Biochemist: The target is the mRNA interferase toxin HigB: MHVITEKRIWEAKEKWPHSASALDAWYRVVKANSPGDFAAMKRMFPATDKVGPLHVFDIGGNKLRLIAAVHYRAQRLYIKHVLDHRDYDKGKWKEERR

The starting design is a 69-residue minibinder: NYYSEMMDILEDILIDLHDIADEAEDNGDKKSAKIVKSIISSLEKLYFKYQKEYRPDFERAVREGRVNQ

This is the structural model for those sequences.
């Protein structure tokens, strides 16, 4: 699956250097596989959730939340946000209706 | 940074275009889906062009730090 918004990984690694290896591991697994639906994605990442139209990935054992739009038909993933648990719990990322 | 701002705008557009293409496919409107997929392809090329401009600064800074430490 193609991760289109690669820059959000670069920026997150700079902001949270202690989570850099976990971000790289997530990226590598997504790039190396072609999950066809959410069930396949959840087998790859068991802690993954769907919240409305978005996927929420757990990075580094609850350190970060990676919020993405996933288009299985196109095999494209767009990272919208990478958040720590404080910013994730505030829920501001839910207010973006796009 | 200009490139980063443009990529943020294109990201939202591309996500919406994928939703439009999927909706067209689900309704059997293959002609519209084909048009939207062509637009997506063109915008992806532009997105990756901007990403290359943005990424060289990171690669250069990393290389200089490794060499000049």
């Amino acid at each position: 699956m193609h991760v289109i918004t690669e820059k959000r990984i670069w920026e997150a690694k700079e902001k949270w250097p202690h989570s850099a290896s976990a971000l790289d591991a997530w990226y590598r697994v997504v790039k190396a596989n072609s999950p066809g639906d959410f069930a396949a994605m959840k087998r790859m990442f068991p802690a993954t959730d769907k919240v409305g139209p978005l996927h929420v990935f757990d990075i580094g054992g609850n350190k970060l939340r990676l919020i993405a739009a996933v288009h299985y038909r196109a095999q494209r993933l767009y990272i919208k946000h990478v958040l720590d648990h404080r910013d994730y719990d505030k829920g501001k990322w839910k207010e973006e209706r796009r | 940074n200009y490139y980063s701002e443009m990529m943020d705008i294109l990201e939202d557009i591309l996500i919406d275009l994928h939703d439009i293409a999927d909706e067209a496919e689900d309704n059997g409107d293959k002609k519209s889906a084909k048009i939207v997929k062509s637009i997506i392809s063109s915008l992806e090329k532009l997105y990756f062009k901007y990403q290359k401009e943005y990424r060289p600064d990171f690669e250069r800074a990393v290389r200089e730090g490794r060499v000049n430490q």

Where do they meet?

Structural biologist: The binder's first helix runs from HigB's Lys7 and Arg8, across strand residues including Tyr78, to Arg73. Its second helix covers HigB's Ile4, Trp10 and Glu14. All structures and binding changes here come from computational prediction, not measurement.

Biochemist: Binder Tyr47, in the second helix, rests on target Ile4 and Thr5. What does Tyr47→His do?

Structural biologist: The swap is computed to be neutral, so the starting sequence remains the working design. The smaller ring only grazes those residues, suggesting that tyrosine's full bulk is dispensable.

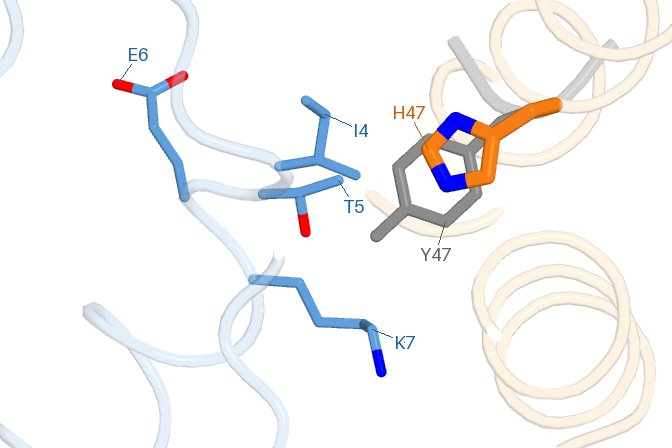
Tyr47→His near target Ile4 and Thr5, with the old side chain gray, the new one orange and target residues blue. Each close-up shows one of several predicted models, with close polar atoms joined by dashes; the text goes by what most predictions agree on, which may be fewer bonds.

Biochemist: Binder Met7 touches target Lys7, while binder Gln51 hydrogen-bonds to the target backbone at Glu6 and Lys7 and leans on Trp10. What about Met7→Val with Gln51→Ala?

Structural biologist: That mutant is computed to be strongly unfavorable, and it has no reliable placement on HigB. Alanine cannot make glutamine's side-chain hydrogen bonds, a plausible cause, though valine may contribute.

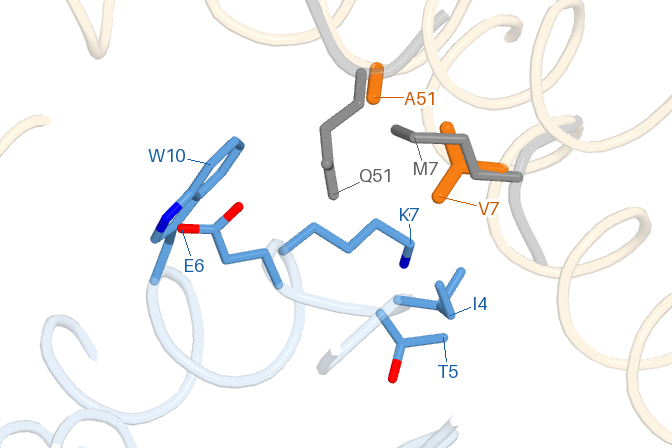
Gln51→Ala and Met7→Val, overlaid on the earlier pose, near target Glu6, Lys7 and Trp10.

Biochemist: Binder Glu44, in the second helix, forms a salt bridge with target Arg76. And Glu44→Trp?

Structural biologist: The prediction is very unfavorable, and no trustworthy pose emerges. Exchanging a complementary charge for a bulky neutral ring probably removes an anchor.

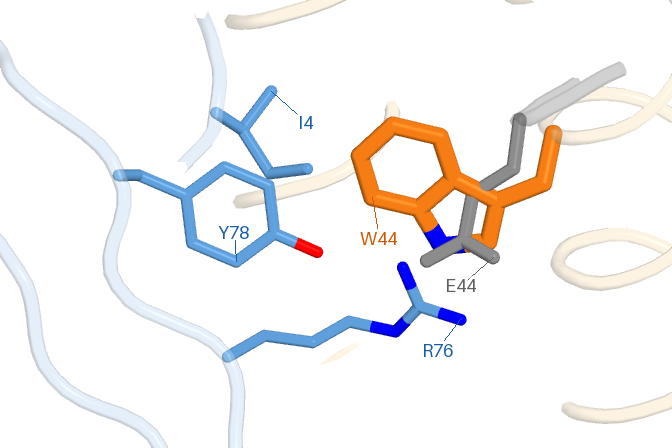
Glu44→Trp beside target Ile4, Arg76 and Tyr78.

Biochemist: Binder Leu14 lies against target Tyr78, and binder Lys30 has no lasting contact. How do Leu14→Met and Lys30→Ile fare?

Structural biologist: Together they are computed to be strongly favorable, and both enter the working design. Methionine stays on Tyr78. Binder Asp12 and Glu25 gain salt bridges to target Lys80 and Arg73, respectively, and binder Val62 reaches target Glu14. Flexible methionine may let the helix settle better, but the two swaps' effects cannot be separated.

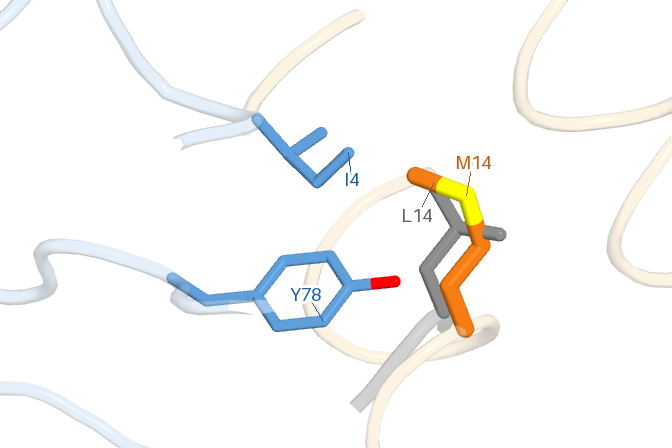
Leu14→Met beside target Ile4 and Tyr78.

Biochemist: Binder Glu44 now nestles against target Arg76 as well as pairing with its charge. What about Glu44→Asn?

Structural biologist: This is computed to be highly unfavorable. Asparagine hydrogen-bonds to Arg76, but the pose shifts and binder Phe48 leaves target Ile4. A shorter, neutral side chain apparently cannot substitute for the salt bridge.

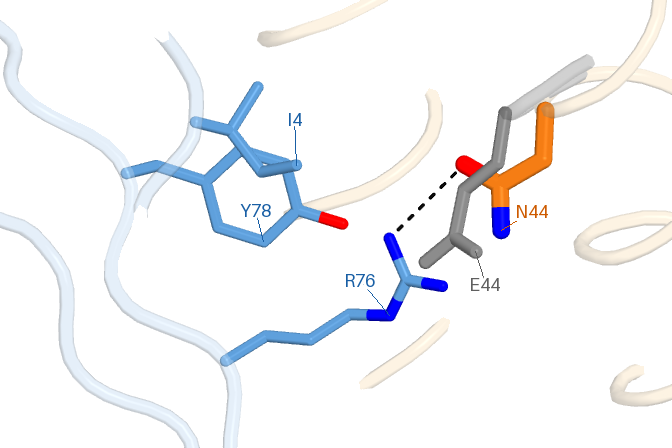
Glu44→Asn with target Ile4, Arg76 and Tyr78.

Biochemist: Binder Asp8 pairs with target Lys7 and Arg8. Binder Arg55 and Phe58 touch target Trp10, with Phe58 also on target Glu11 and Glu14. What of Asp8→Gly, Arg55→Pro and Phe58→Tyr?

Structural biologist: The computed effect is large and unfavorable. None of the new residues holds a contact, and binder Tyr54 loses Trp10. Glycine and proline both tend to destabilize helices, which may compound the lost charge pairing.

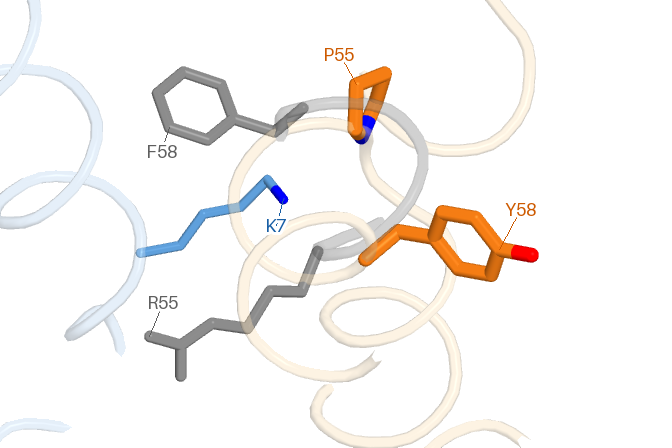
Phe58→Tyr and Arg55→Pro with target Lys7, the old binder overlaid on the new pose.

Biochemist: Suppose Glu44→Val is combined with Phe58→Arg, changing the partners of target Arg76 and the Trp10 patch?

Structural biologist: That is predicted to be strongly unfavorable. Valine only brushes target Arg76 and Tyr78, and arginine finds no stable partner. Losing the salt bridge, the aromatic packing or both could be responsible.

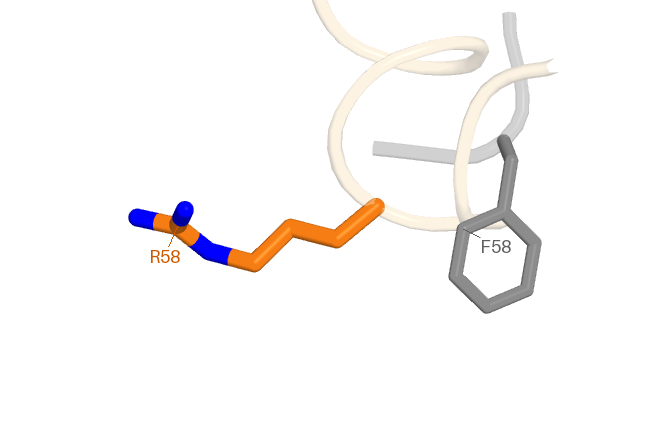
Phe58→Arg, the old binder overlaid on the new pose, with no target residue near enough to draw.

Biochemist: Binder Phe48 contacts target Ile4, and binder Tyr54 lies on target Lys7 and Trp10 while hydrogen-bonding to target Glu11. What about Phe48→Gln and Tyr54→Arg, plus Asp8→Leu at the bridges to Lys7 and Arg8?

Structural biologist: The mutant is computed to be unfavorable by a wide margin. Leucine merely skims Arg8, the other two disengage, and binder Phe58 loses Trp10. Arginine may be unwelcome beside the positive Lys7, although no swap is isolated here.

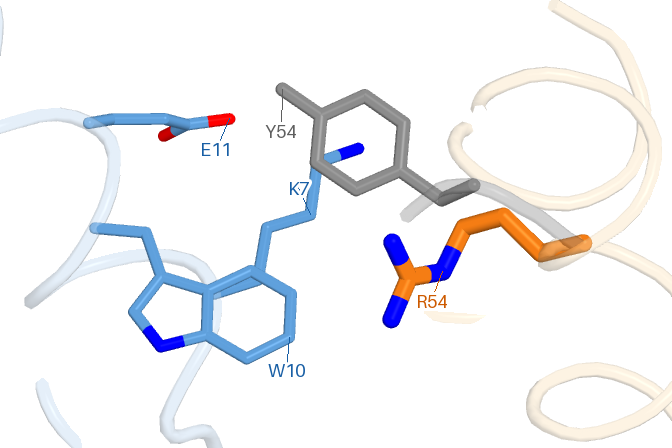
Tyr54→Arg near target Lys7, Trp10 and Glu11.

Biochemist: Binder Glu25, in the first helix, makes a salt bridge to target Arg73. Does Glu25→Tyr matter?

Structural biologist: Predicted binding is essentially unchanged, and the working design keeps glutamate. Tyrosine lies against Arg73 while binder Asp22 loses some contact with it, so one interaction may simply replace others.

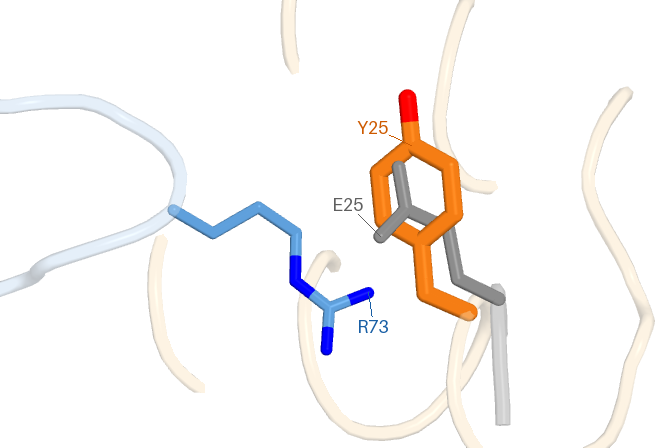
Glu25→Tyr beside target Arg73.

Biochemist: Binder Pro56 sits in the second helix without a consistent target contact. What happens with Pro56→Lys?

Structural biologist: It is computed to be favorable and joins the working design. Lysine has no regular partner either. Binder Ser4 gains a backbone hydrogen bond with target Lys7, while the binder's tail loses contacts. These changes don't clearly explain the result; removing proline may steady the helix.

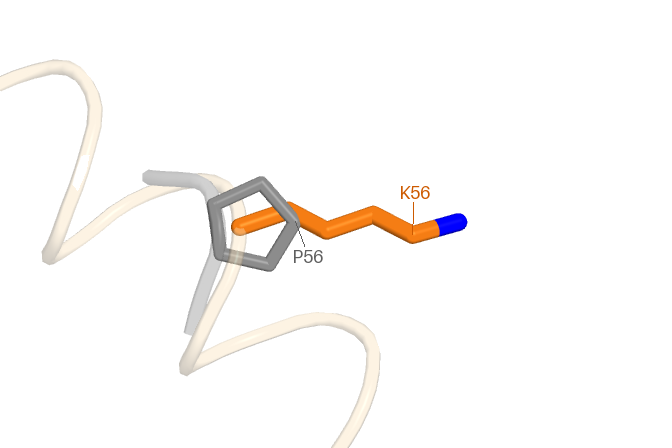
Pro56→Lys, with no target residue near enough to draw.

Biochemist: Binder Met7 rests on target Lys7, binder Asp19 grazes target His71, and binder Tyr47 covers target Ile4 and Thr5. How about Met7→Ala, Asp19→Asn and Tyr47→His?

Structural biologist: The prediction is favorable, and all three are carried forward. Alanine hardly reaches Lys7, asparagine still grazes His71, and histidine keeps Ile4. Binder Gln51 gains packing against target Glu6, and binder Glu11 gains target Tyr78 but loses its bridge to Arg8. Smaller side chains may let the helices reseat, though no single swap can take the credit.

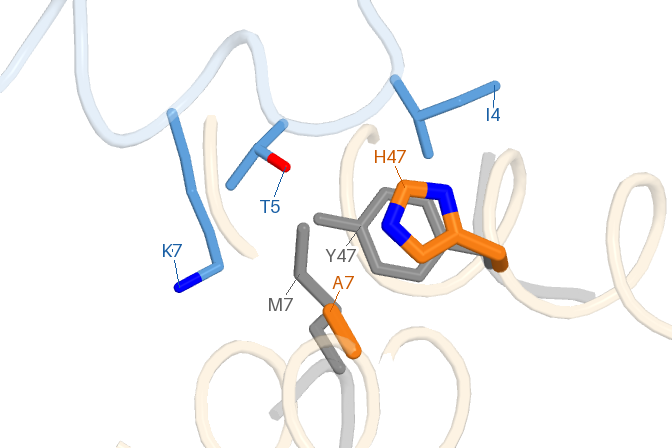
Tyr47→His and Met7→Ala near target Ile4, Thr5 and Lys7.

Biochemist: Binder Ile15 touches target Tyr78 and Arg98, and binder Gln51 now bonds to the target backbone at Ile4, Glu6 and Lys7. What do Ile15→Thr and Gln51→Trp give?

Structural biologist: A strongly unfavorable computed change. Threonine hydrogen-bonds to target Lys80 and keeps Arg98 but leaves Tyr78. Tryptophan contacts and hydrogen-bonds to target Thr5 instead. Those bonds probably cannot repay the lost backbone network and hydrophobic packing.

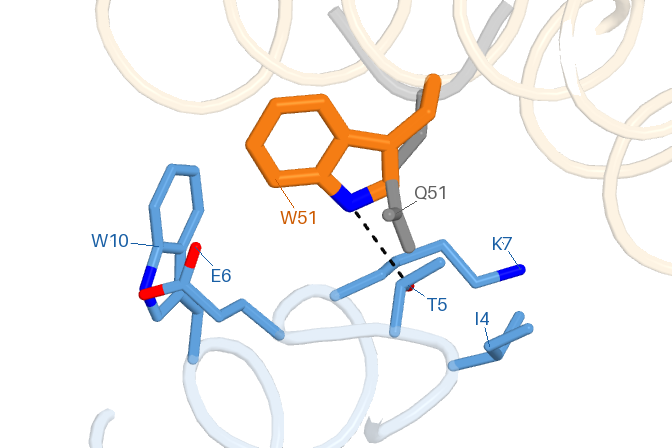
Gln51→Trp among target Ile4, Thr5, Glu6, Lys7 and Trp10.

Biochemist: And Met14→Arg, where the binder's first helix meets target Tyr78?

Structural biologist: That swap is computed to be very unfavorable. Arginine still reaches Tyr78, but brings its positive charge close to target Arg76, making repulsion the likely cause.

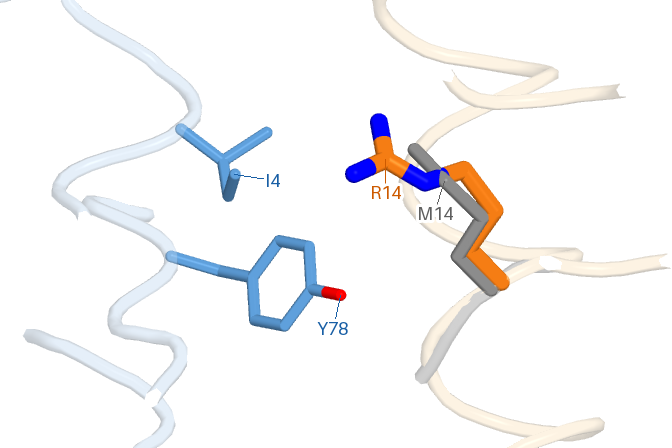
Met14→Arg beside target Ile4 and Tyr78.

Biochemist: Binder His18 sits against target His71 and Tyr78, hydrogen-bonding to the latter. What does His18→Glu do?

Structural biologist: It comes out neutral in the prediction, so histidine stays. Glutamate preserves those contacts and adds a salt bridge to target Arg76. The cost of stripping water from a carboxylate might cancel that gain.

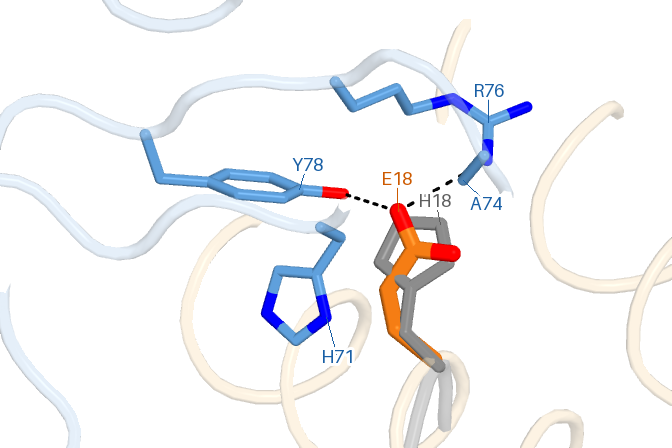
His18→Glu near target His71, Arg76 and Tyr78.

Biochemist: Binder His47 leans on target Ile4. What about His47→Met?

Structural biologist: The mutant is computed to be unfavorable. Methionine also touches Ile4, but binder Gln51 loses its packing with target Glu6, and binder Asp12 approaches the like-charged target Glu96. Since tyrosine and histidine performed alike earlier, a flat ring may suit this spot better.

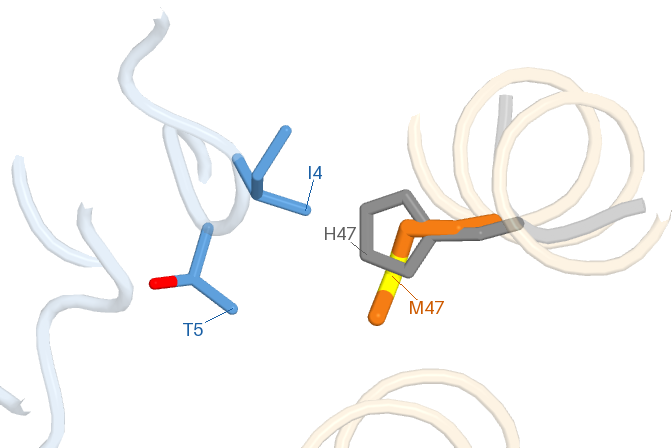
His47→Met beside target Ile4 and Thr5.

Biochemist: Binder Asn19 just brushes target His71, while binder Gln51 holds the target backbone. How do Asn19→Asp and Gln51→His turn out?

Structural biologist: Strongly unfavorable, by the prediction. Aspartate gains a salt bridge to target Arg98. Histidine keeps touching target Lys7 and Trp10, but exchanges the backbone bonds for one to Thr5. That exchange is the likelier cause, since earlier working designs carried Asp19.

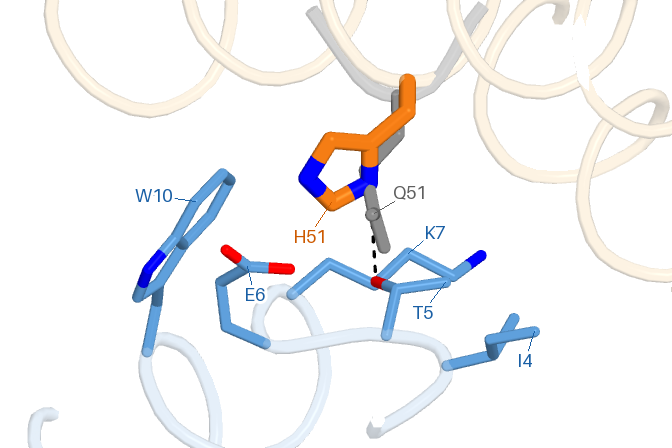
Gln51→His among target Ile4, Thr5, Glu6, Lys7 and Trp10.

Biochemist: Binder Glu11 contacts target Ile4, Thr5 and Tyr78, hydrogen-bonding to Thr5. Binder Phe58 covers the target's Trp10 patch, and binder Val62 meets target Glu14. What about Glu11→Trp, Phe58→Val and Val62→Asn?

Structural biologist: They are computed to be highly unfavorable, leaving the binder's position uncertain. Tryptophan might crowd the interface while the other swaps remove nonpolar surface, but there are no dependable contacts to confirm that.

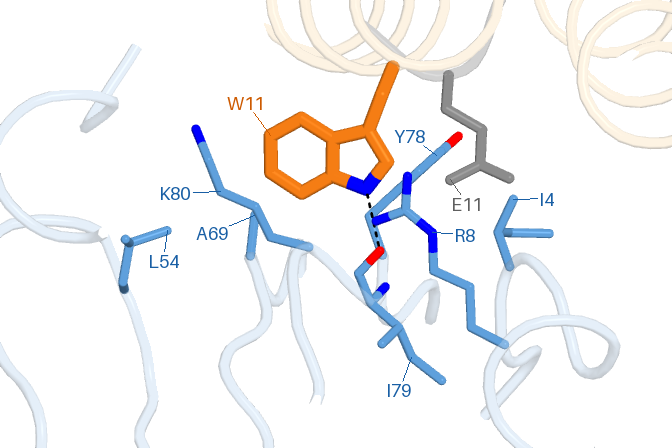
Glu11→Trp near target Ile4, Arg8, Tyr78 and Lys80.

Biochemist: Binder Ile15 rests on target Tyr78 and Arg98, binder Glu44 pairs with target Arg76, and binder Arg55 lies on target Trp10. What of Ile15→Tyr, Glu44→Val and Arg55→Met?

Structural biologist: The predicted change is sharply unfavorable. Tyrosine contacts target Ala69 and Tyr78, and methionine retains Trp10, but valine has no lasting partner. The missing salt bridge would fit the other mutants at position 44, though the accompanying swaps may contribute.

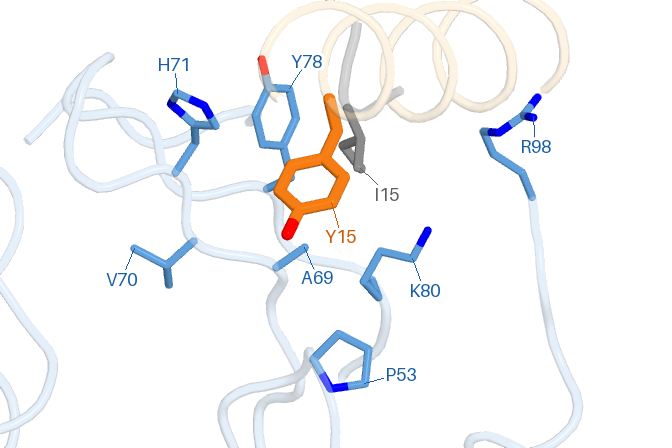
Ile15→Tyr near target Ala69, His71, Tyr78 and Arg98.

Biochemist: Which design comes out best overall?

Structural biologist: The one carrying Met7→Ala, Leu14→Met, Asp19→Asn, Lys30→Ile, Tyr47→His and Pro56→Lys. It is computed to be far more favorable than the start, with a confidently modelled interface: NYYSEMADILEDIMIDLHNIADEAEDNGDIKSAKIVKSIISSLEKLHFKYQKEYRKDFERAVREGRVNQ

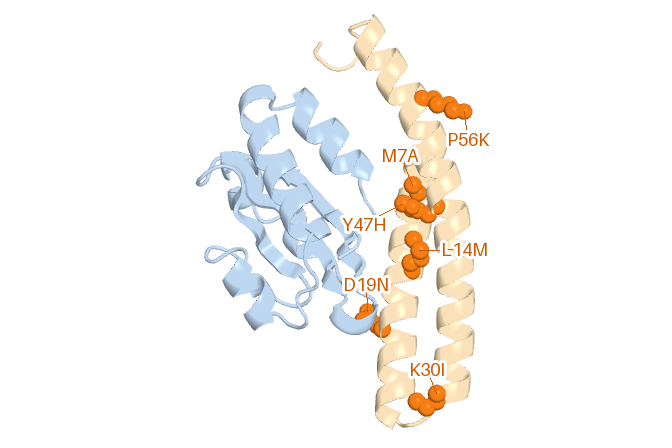
The final complex, with HigB pale blue, the binder pale orange and side chains that differ from the start as orange spheres.

Biochemist: So what does HigB want from a binder?

Structural biologist: The predictions favor acidic side chains facing its basic surface. The clearest case is binder Glu44 against target Arg76. Binder Asp8, Asp12, Asp16, Asp22 and Asp26 also form salt bridges, though none was changed alone.

Around target Tyr78, they favor nonpolar Met14 and Ile15 on the binder, flanked by its Glu11 and either histidine or glutamate at 18. On the binder's second helix, they favor a ring at 47 and lysine over proline at 56. Combined swaps also point to glutamine at 51 for the target backbone, and aromatic Tyr54 and Phe58 over target Trp10.

They argue against a positive charge at binder position 14, removing the acid at 44, and giving up the backbone bonds or aromatic packing, even when new contacts appear elsewhere.